Antibody swaps against the Veg protein

The target is the Veg protein of Tissierellia bacterium: MNTVKTLQDIRRTMEDLIGEQVQLRTDKGRKRIIIKEGIVTATYPSLFVVDVGEGSRERMVSFSYADIVTETVIVTLLHGEMPQ

The starting antibody Fv, with heavy (HC) and light (LC) chains each numbered sequentially: VH: DVQLQESGPSLVKPSQTLSLTCSVTGDSVTRNAWSWIRKFPGNRLEYMGYVRVSGKTYYNPSLKSRISITRDTSKNQYYLDLNSVTTEDTATYYCANRLLKYWGQGTLVTVSA VL: DIVLTQSPATLSVTPGNSVSLSCRASQSVSTFLHWYQQKSHESPRLLIKFASTLMSGIPSRFSGSGSGTDFTLSINSVETEDFGMYFCQQMYSRNYTFGGGTKLEIK

Backbone model:
Amino acid sequence: MNTVKTLQDIRRTMEDLIGEQVQLRTDKGRKRIIIKEGIVTATYPSLFVVDVGEGSRERMVSFSYADIVTETVIVTLLHGEMPQ
Amino acid sequence: DVQLQESGPSLVKPSQTLSLTCSVTGDSVTRNAWSWIRKFPGNRLEYMGYVRVSGKTYYNPSLKSRISITRDTSKNQYYLDLNSVTTEDTATYYCANRLLKYWGQGTLVTVSA
Amino acid sequence: DIVLTQSPATLSVTPGNSVSLSCRASQSVSTFLHWYQQKSHESPRLLIKFASTLMSGIPSRFSGSGSGTDFTLSINSVETEDFGMYFCQQMYSRNYTFGGGTKLEIK
């Protein structure tokens, strides 16, 4: 659901999560929900990157800040206090 | 390609403040989270703390009353201040990003009378 | 603090042989355990993240396994450039901790 927060507010929040362990809840359509854990590794002007790391292979996923606004992805901090 | 370089004194007297600088190139000091780590004689590594993009800090509880990590955006540097040092603070000090992928070369600081 | 115990403290090996290094955590760290190599007079180099994910540019003779509390770094056919210190590090808590290290030395 859209909130009063701007995309800039969301970007600032995600920038402050670099290095933090998060849970990603993603709606893949057709009500298919995917839950993964990873570490936020980088942020860019329009997107952020999470390393979900599985097996012997590096796995990085990216989302736009709009994906948070639309709740296409829900990011939850696993340790420590969540930024506002 | 991010590069980090520590600088500061190699000798500090007990009870003084140990102050180190990390110069960052290839990234902005305000666009990432940055750490300090030290390695004692005998190869024991200790994570000291980090500063987040927002400027908020986290410090190892064992050091919380003595440690400060700050940044200077105009110089693209971040700093370690460790107060009231003793000989037990003799170590090689490293700066690194929060993910510990990029490390400086390390600087040996000896605390001695 | 989460204590990481590495064994053995020193491992002597002839180049060409294979070795395994152990890291045990005092509580579960899930897969948030990483391995570093540090050669003399160098800074640590990240080899493996998330227990088993090999970093880009690291030779395939290195591999990692484990989850929870028991982790292993394996080096198949040790080369002379591999000698040095090896550390495990947990990223499960904000207060990262390191193992005490294993020194890999010739013979």

All structures and effects of sequence changes are computed predictions, not measurements.

What happens with HC Val53Trp/LC Tyr92Leu? Prediction: the pair greatly destabilizes the complex. In the parent sequence, CDR-H2 Val53 rests against the target's helical Glu15, while CDR-L3 Tyr92 lies against target His79 and hydrogen-bonds to it through the backbone. Tryptophan may crowd the helix, but the variant cannot be placed reliably.

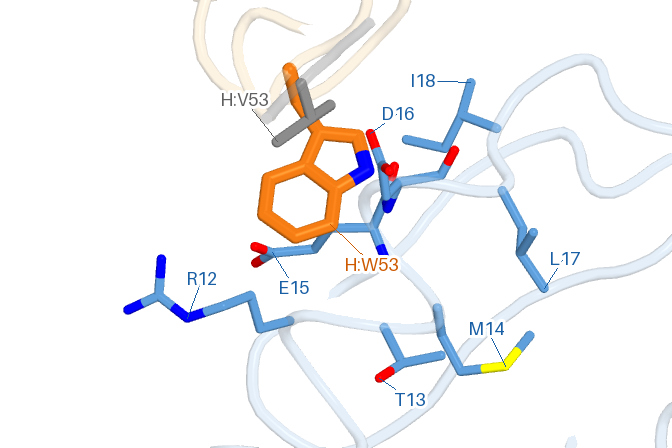
HC Val53Trp on the parent's pose near target Glu15 and Asp16, with the old side chain gray, the new orange and the target blue. Here and below, any dashes link polar atoms that lie close in one sampled model; some don't hold up in repeat predictions, and the text doesn't count them.

How does HC Ser54Thr/LC Phe32Tyr fare? Prediction: far behind, with no dependable pose. Ser54 hydrogen-bonds to target Asp16 through side chain and backbone, and CDR-L1 Phe32 covers target Gln21 and Ile39. Threonine's methyl might disturb the former fit, or tyrosine's hydroxyl the latter.

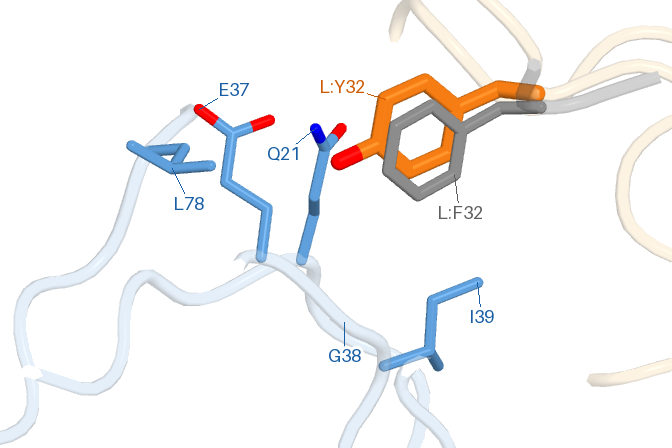
LC Phe32Tyr on the parent's pose, near target Gln21 and Ile39.

What about LC Phe50Ile/Tyr92Lys? Prediction: this is damaging. CDR-L2 Phe50 spreads over target Ile39, Asp51 and Gly53, whereas isoleucine only grazes Asp51. Lysine gives up the hydrogen bond to target His79, and LC Met91 leaves Ile39. New HC contacts with target Asp16 and Glu20 apparently cannot compensate.

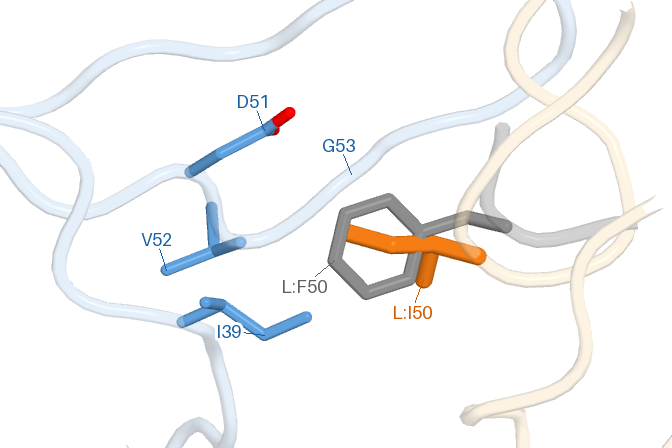
LC Phe50Ile beside target Ile39, Asp51 and Gly53.

Where does HC Val53Phe/Arg98Ser land? Prediction: the complex is strongly destabilized, and its arrangement uncertain. A ring again replaces the valine beside target Glu15, while serine may be too short to reach target Gly19 as CDR-H3 Arg98 does. Either could be responsible.

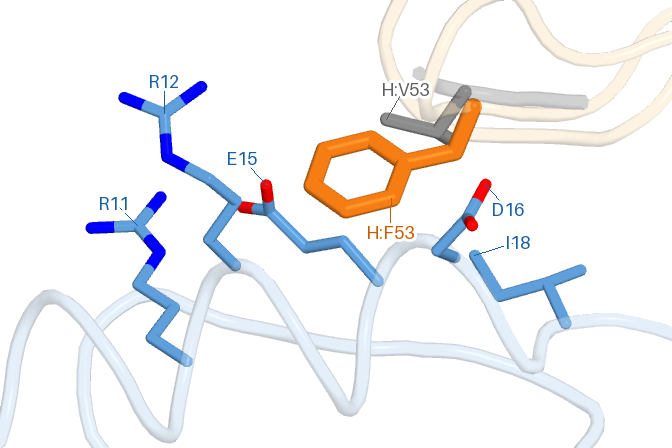
HC Val53Phe on the parent's pose, near target Glu15 and Asp16.

Suppose we make LC Phe32Asp/Phe50Gly? Prediction: the variant falls far behind and finds no convincing pose. Both rings cover target Ile39, so removing them probably strips away central hydrophobic packing. Aspartate would also bring negative charge near target Glu37.

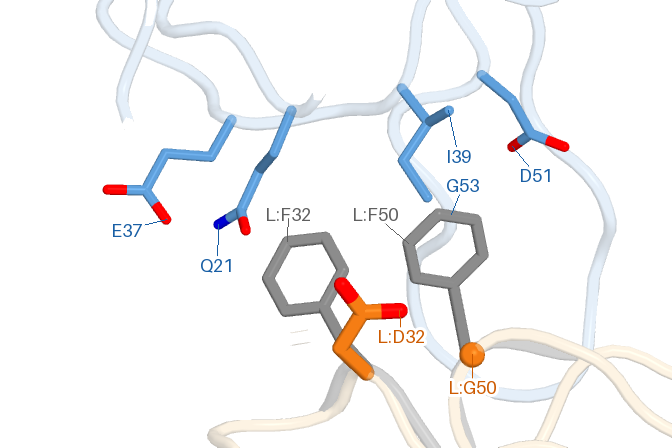
LC Phe32Asp/Phe50Gly on the parent's pose, with target Glu37, Ile39 and Asp51.

What does HC Tyr50Asp/LC Phe32Leu do? Prediction: it is tolerated, without gain, so the parent stays. Leucine preserves the packing against target Gln21 and Ile39. Aspartate loses the CDR-H2 tyrosine's hydrogen bond to target Glu20, but HC Arg52 now forms a salt bridge there, perhaps making up the difference.

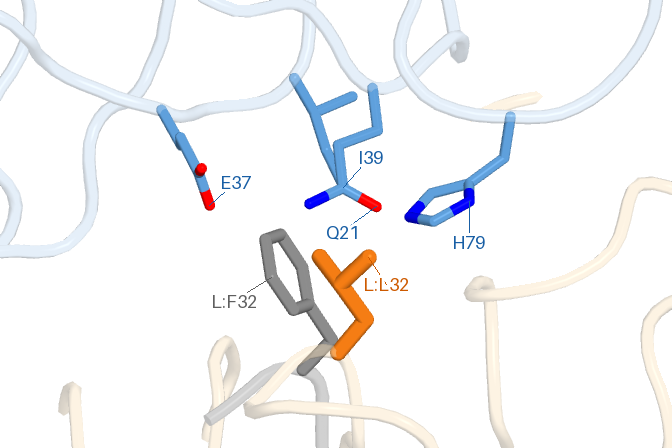
LC Phe32Leu beside target Gln21 and Ile39.

And LC Lys49Gly/Phe50Tyr? Prediction: about level, and not adopted. Glycine forfeits the framework lysine's salt bridges to target Asp51 and Glu58. The pose shifts, and Tyr50 meets target Thr41 and forms a backbone hydrogen bond with target Arg59. The new arrangement seems to offset the losses.

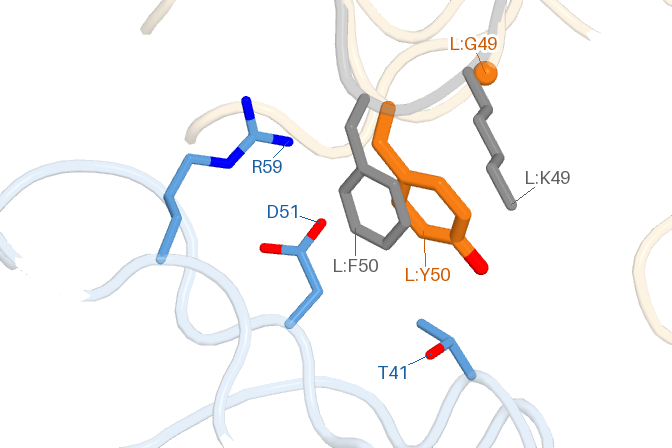
LC Lys49Gly/Phe50Tyr near target Thr41, Asp51 and Arg59, with the old binder laid onto the new pose.

What follows from HC Arg52Ile/LC Phe50Thr? Prediction: heavy damage, leaving no trustworthy pose. Isoleucine cannot reproduce the CDR-H2 arginine's salt bridge to target Asp16, and threonine offers little surface to cover target Ile39 and Gly53. Both losses plausibly matter.

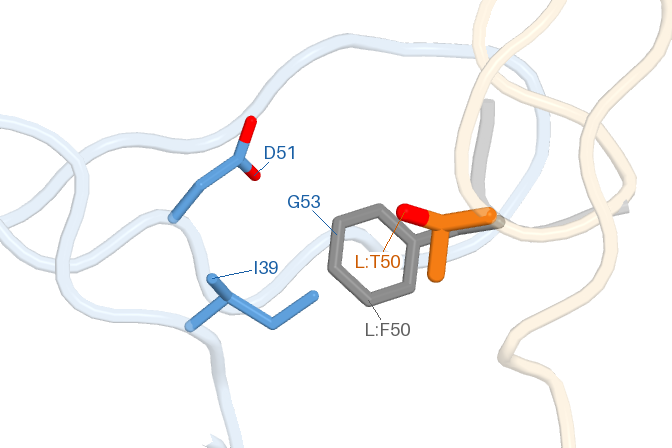
LC Phe50Thr on the parent's pose, with target Ile39, Asp51 and Gly53.

How about HC Leu99Ile/LC Met91Val? Prediction: essentially neutral, so the parent is retained. In CDR-H3, residue 99 moves from target Thr41 to Gly19 and Ile39, while in CDR-L3, residue 91 moves from Ile39 to target Gln21. These hydrophobic side chains appear simply to redistribute the packing.

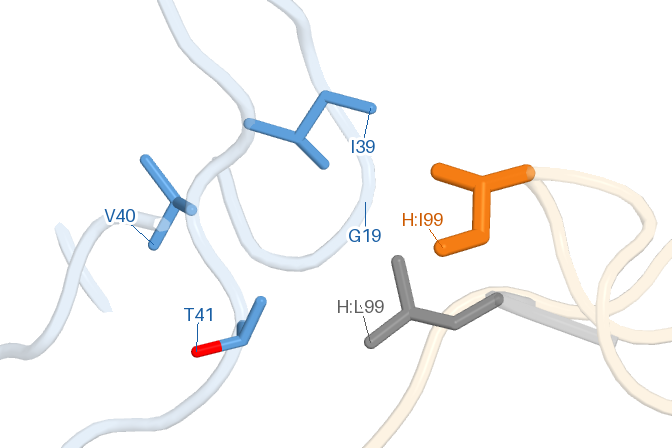
HC Leu99Ile beside target Gly19, Ile39 and Thr41.

What of HC Arg98Gln/Leu99Gly? Prediction: strongly destabilizing, with the binder's position unresolved. These neighbours lie against target Gly19 and Thr41, respectively. The swaps remove a charge and a whole side chain, and glycine may also loosen the short CDR-H3.

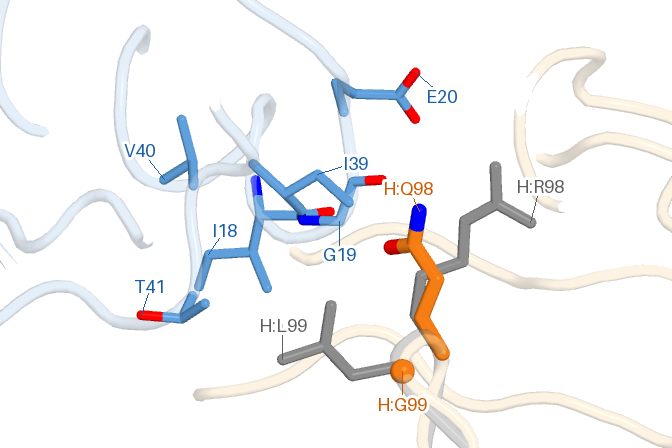
HC Arg98Gln/Leu99Gly on the parent's pose, near target Gly19 and Thr41.

Where does LC Phe32Trp/Tyr92Ser leave us? Prediction: ahead, and this becomes the parent sequence. Tryptophan keeps target Gln21 and Ile39 and extends to Glu37, Gly38 and Leu78. Serine loses the ring's packing against target His79 but retains the backbone hydrogen bond. The broader indole probably helps, perhaps using room that serine frees, though neither swap is tried alone.

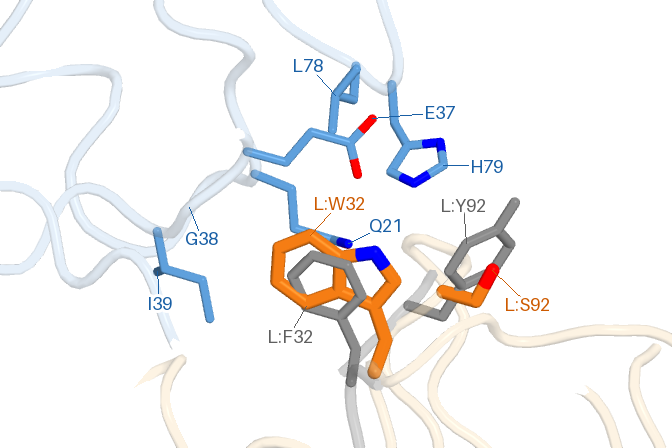
LC Phe32Trp/Tyr92Ser with target Gln21, Glu37, Ile39 and His79.

How does this parent respond to HC Arg52His/LC Thr53His? Prediction: it falls far behind, with no reliable pose. Histidine, shorter and mostly uncharged, is unlikely to sustain arginine's salt bridge to target Asp16. It may also fit poorly in CDR-L2, where Thr53 hydrogen-bonds to the backbone of target Gly55 and nestles against target Arg57 and Glu58.

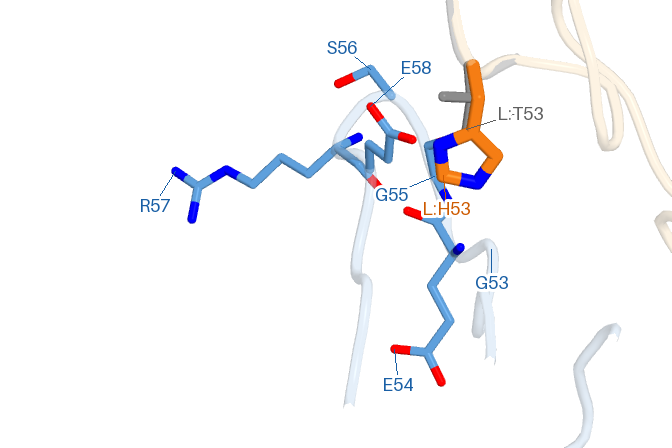
LC Thr53His on the parent's pose, beside target Gly55, Arg57 and Glu58.

What comes of HC Leu99Gln/LC Arg94Gln? Prediction: the pair stabilizes the complex and is carried forward. Gln99 keeps leucine's contacts with target Gly19 and Ile39 but leaves Thr41. CDR-L3 residue 94 stays peripheral, brushing target His79 and Gly80 instead of Glu20 and His79. HC Val53 gains a backbone hydrogen bond to target Asp16, yet these small changes do not clearly explain the benefit.

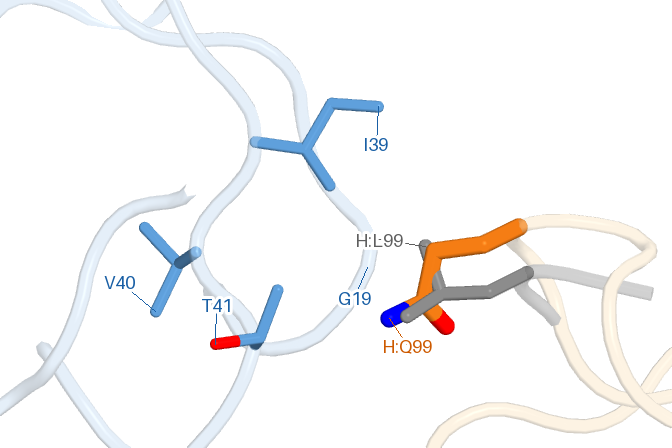
HC Leu99Gln beside target Gly19, Ile39 and Thr41.

What does HC Lys101Tyr/LC Tyr96Leu bring? Prediction: it is advantageous, giving a new parent. CDR-H3 Lys101 has no lasting target contact, but tyrosine hydrogen-bonds to target Asp51. LC residue 96 gives up only a faint touch on target Gly19. Elsewhere, HC Arg98 gains hydrogen bonds to target Gln21 and the Gly19 backbone, and LC Ser93 gains a backbone bond to Gln21. HC Arg31 loses a hydrogen bond but escapes the like charge of target Arg11. The benefit may come from this whole rearrangement.

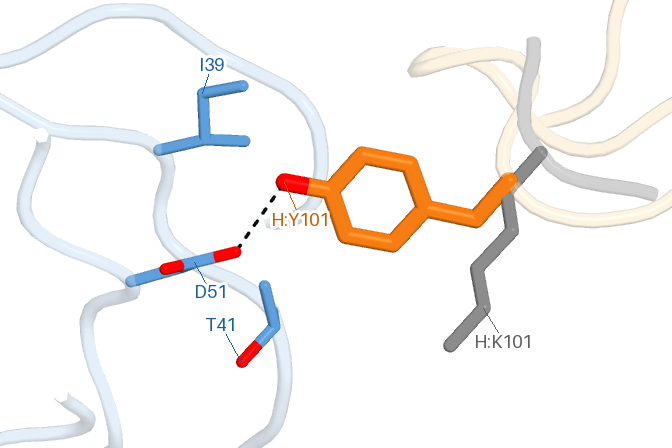
HC Lys101Tyr with target Ile39, Thr41 and Asp51.

And if we make HC Arg31Ile/LC Ser92Asp? Prediction: little changes, and the parent stands. CDR-H1 residue 31 only skims target Ile18 either way. Aspartate keeps the bond to target His79, which uses the binder's backbone. HC Arg98 loses its hydrogen bonds, perhaps balanced by HC Tyr101 settling against target Ile39.

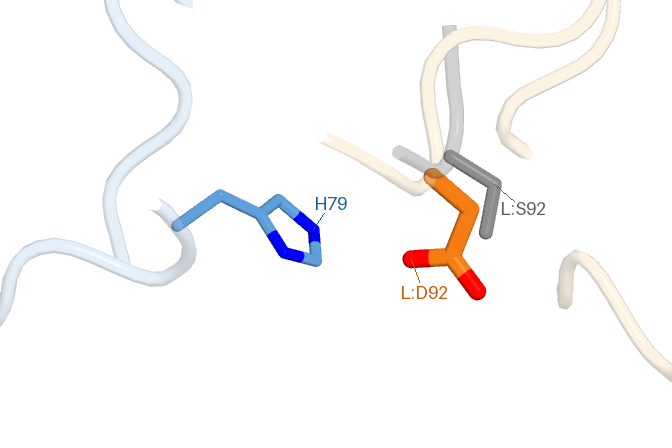
LC Ser92Asp beside target His79.

How does HC Tyr50Asn/Tyr101Glu compare? Prediction: it is severely damaging. Asparagine loses target Glu20, while glutamate drops the bond to target Asp51 and sits near the negative target Glu58. HC Arg98 also loses its hydrogen bonds. Since losing HC Tyr50 is tolerated in an earlier round, charge repulsion is the likelier culprit, although the parent and accompanying swap differ.

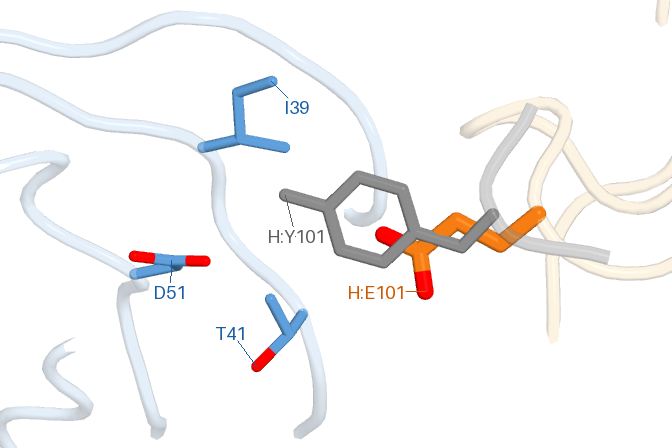
HC Tyr101Glu with target Ile39, Thr41 and Asp51.

The best design combines HC Leu99Gln/Lys101Tyr with LC Phe32Trp/Tyr92Ser/Arg94Gln/Tyr96Leu. It comes out far ahead of the start in the prediction, with a confidently modelled interface: VH: DVQLQESGPSLVKPSQTLSLTCSVTGDSVTRNAWSWIRKFPGNRLEYMGYVRVSGKTYYNPSLKSRISITRDTSKNQYYLDLNSVTTEDTATYYCANRQLYYWGQGTLVTVSA VL: DIVLTQSPATLSVTPGNSVSLSCRASQSVSTWLHWYQQKSHESPRLLIKFASTLMSGIPSRFSGSGSGTDFTLSINSVETEDFGMYFCQQMSSQNLTFGGGTKLEIK

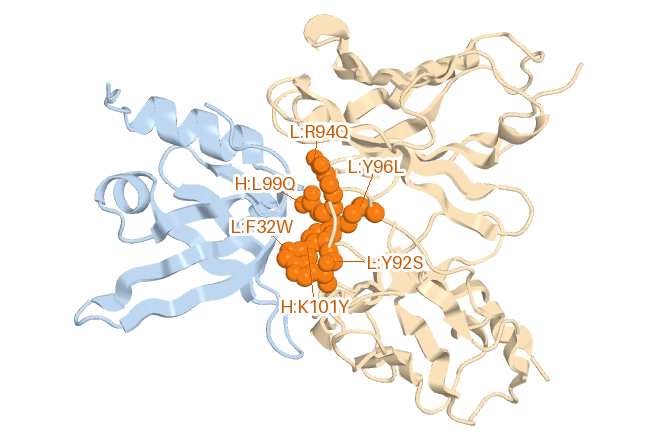
The whole final complex, with the target pale blue, the binder pale orange and changed side chains as orange spheres.

So what does this target want? Because the swaps come in pairs, individual preferences remain inferences. The predictions favor broad hydrophobic cover around target Ile39, from tryptophan at LC 32 and phenylalanine at LC 50, supported by LC Met91 and HC Gln99.

They also favor positive charges and hydrogen-bond donors facing the target's acidic residues: HC Arg52 and Ser54 at Asp16, HC Arg52 and Tyr50 at Glu20, and HC Tyr101 and LC Lys49 at Asp51. Of these, HC Tyr50 and LC Lys49 appear replaceable when other contacts compensate. HC Arg98 reaches target Gly19 and Gln21, and compact LC Ser52 and Thr53 hold the target's Gly55 backbone. At LC 92, a small polar residue suffices to keep the backbone bond to target His79.

The predictions argue against rings at HC 53, replacing HC Arg52 or Arg98, glycine at HC 99, nonaromatic residues at LC 50, and acidic side chains at LC 32 or HC 101, close to the target's own negative charges.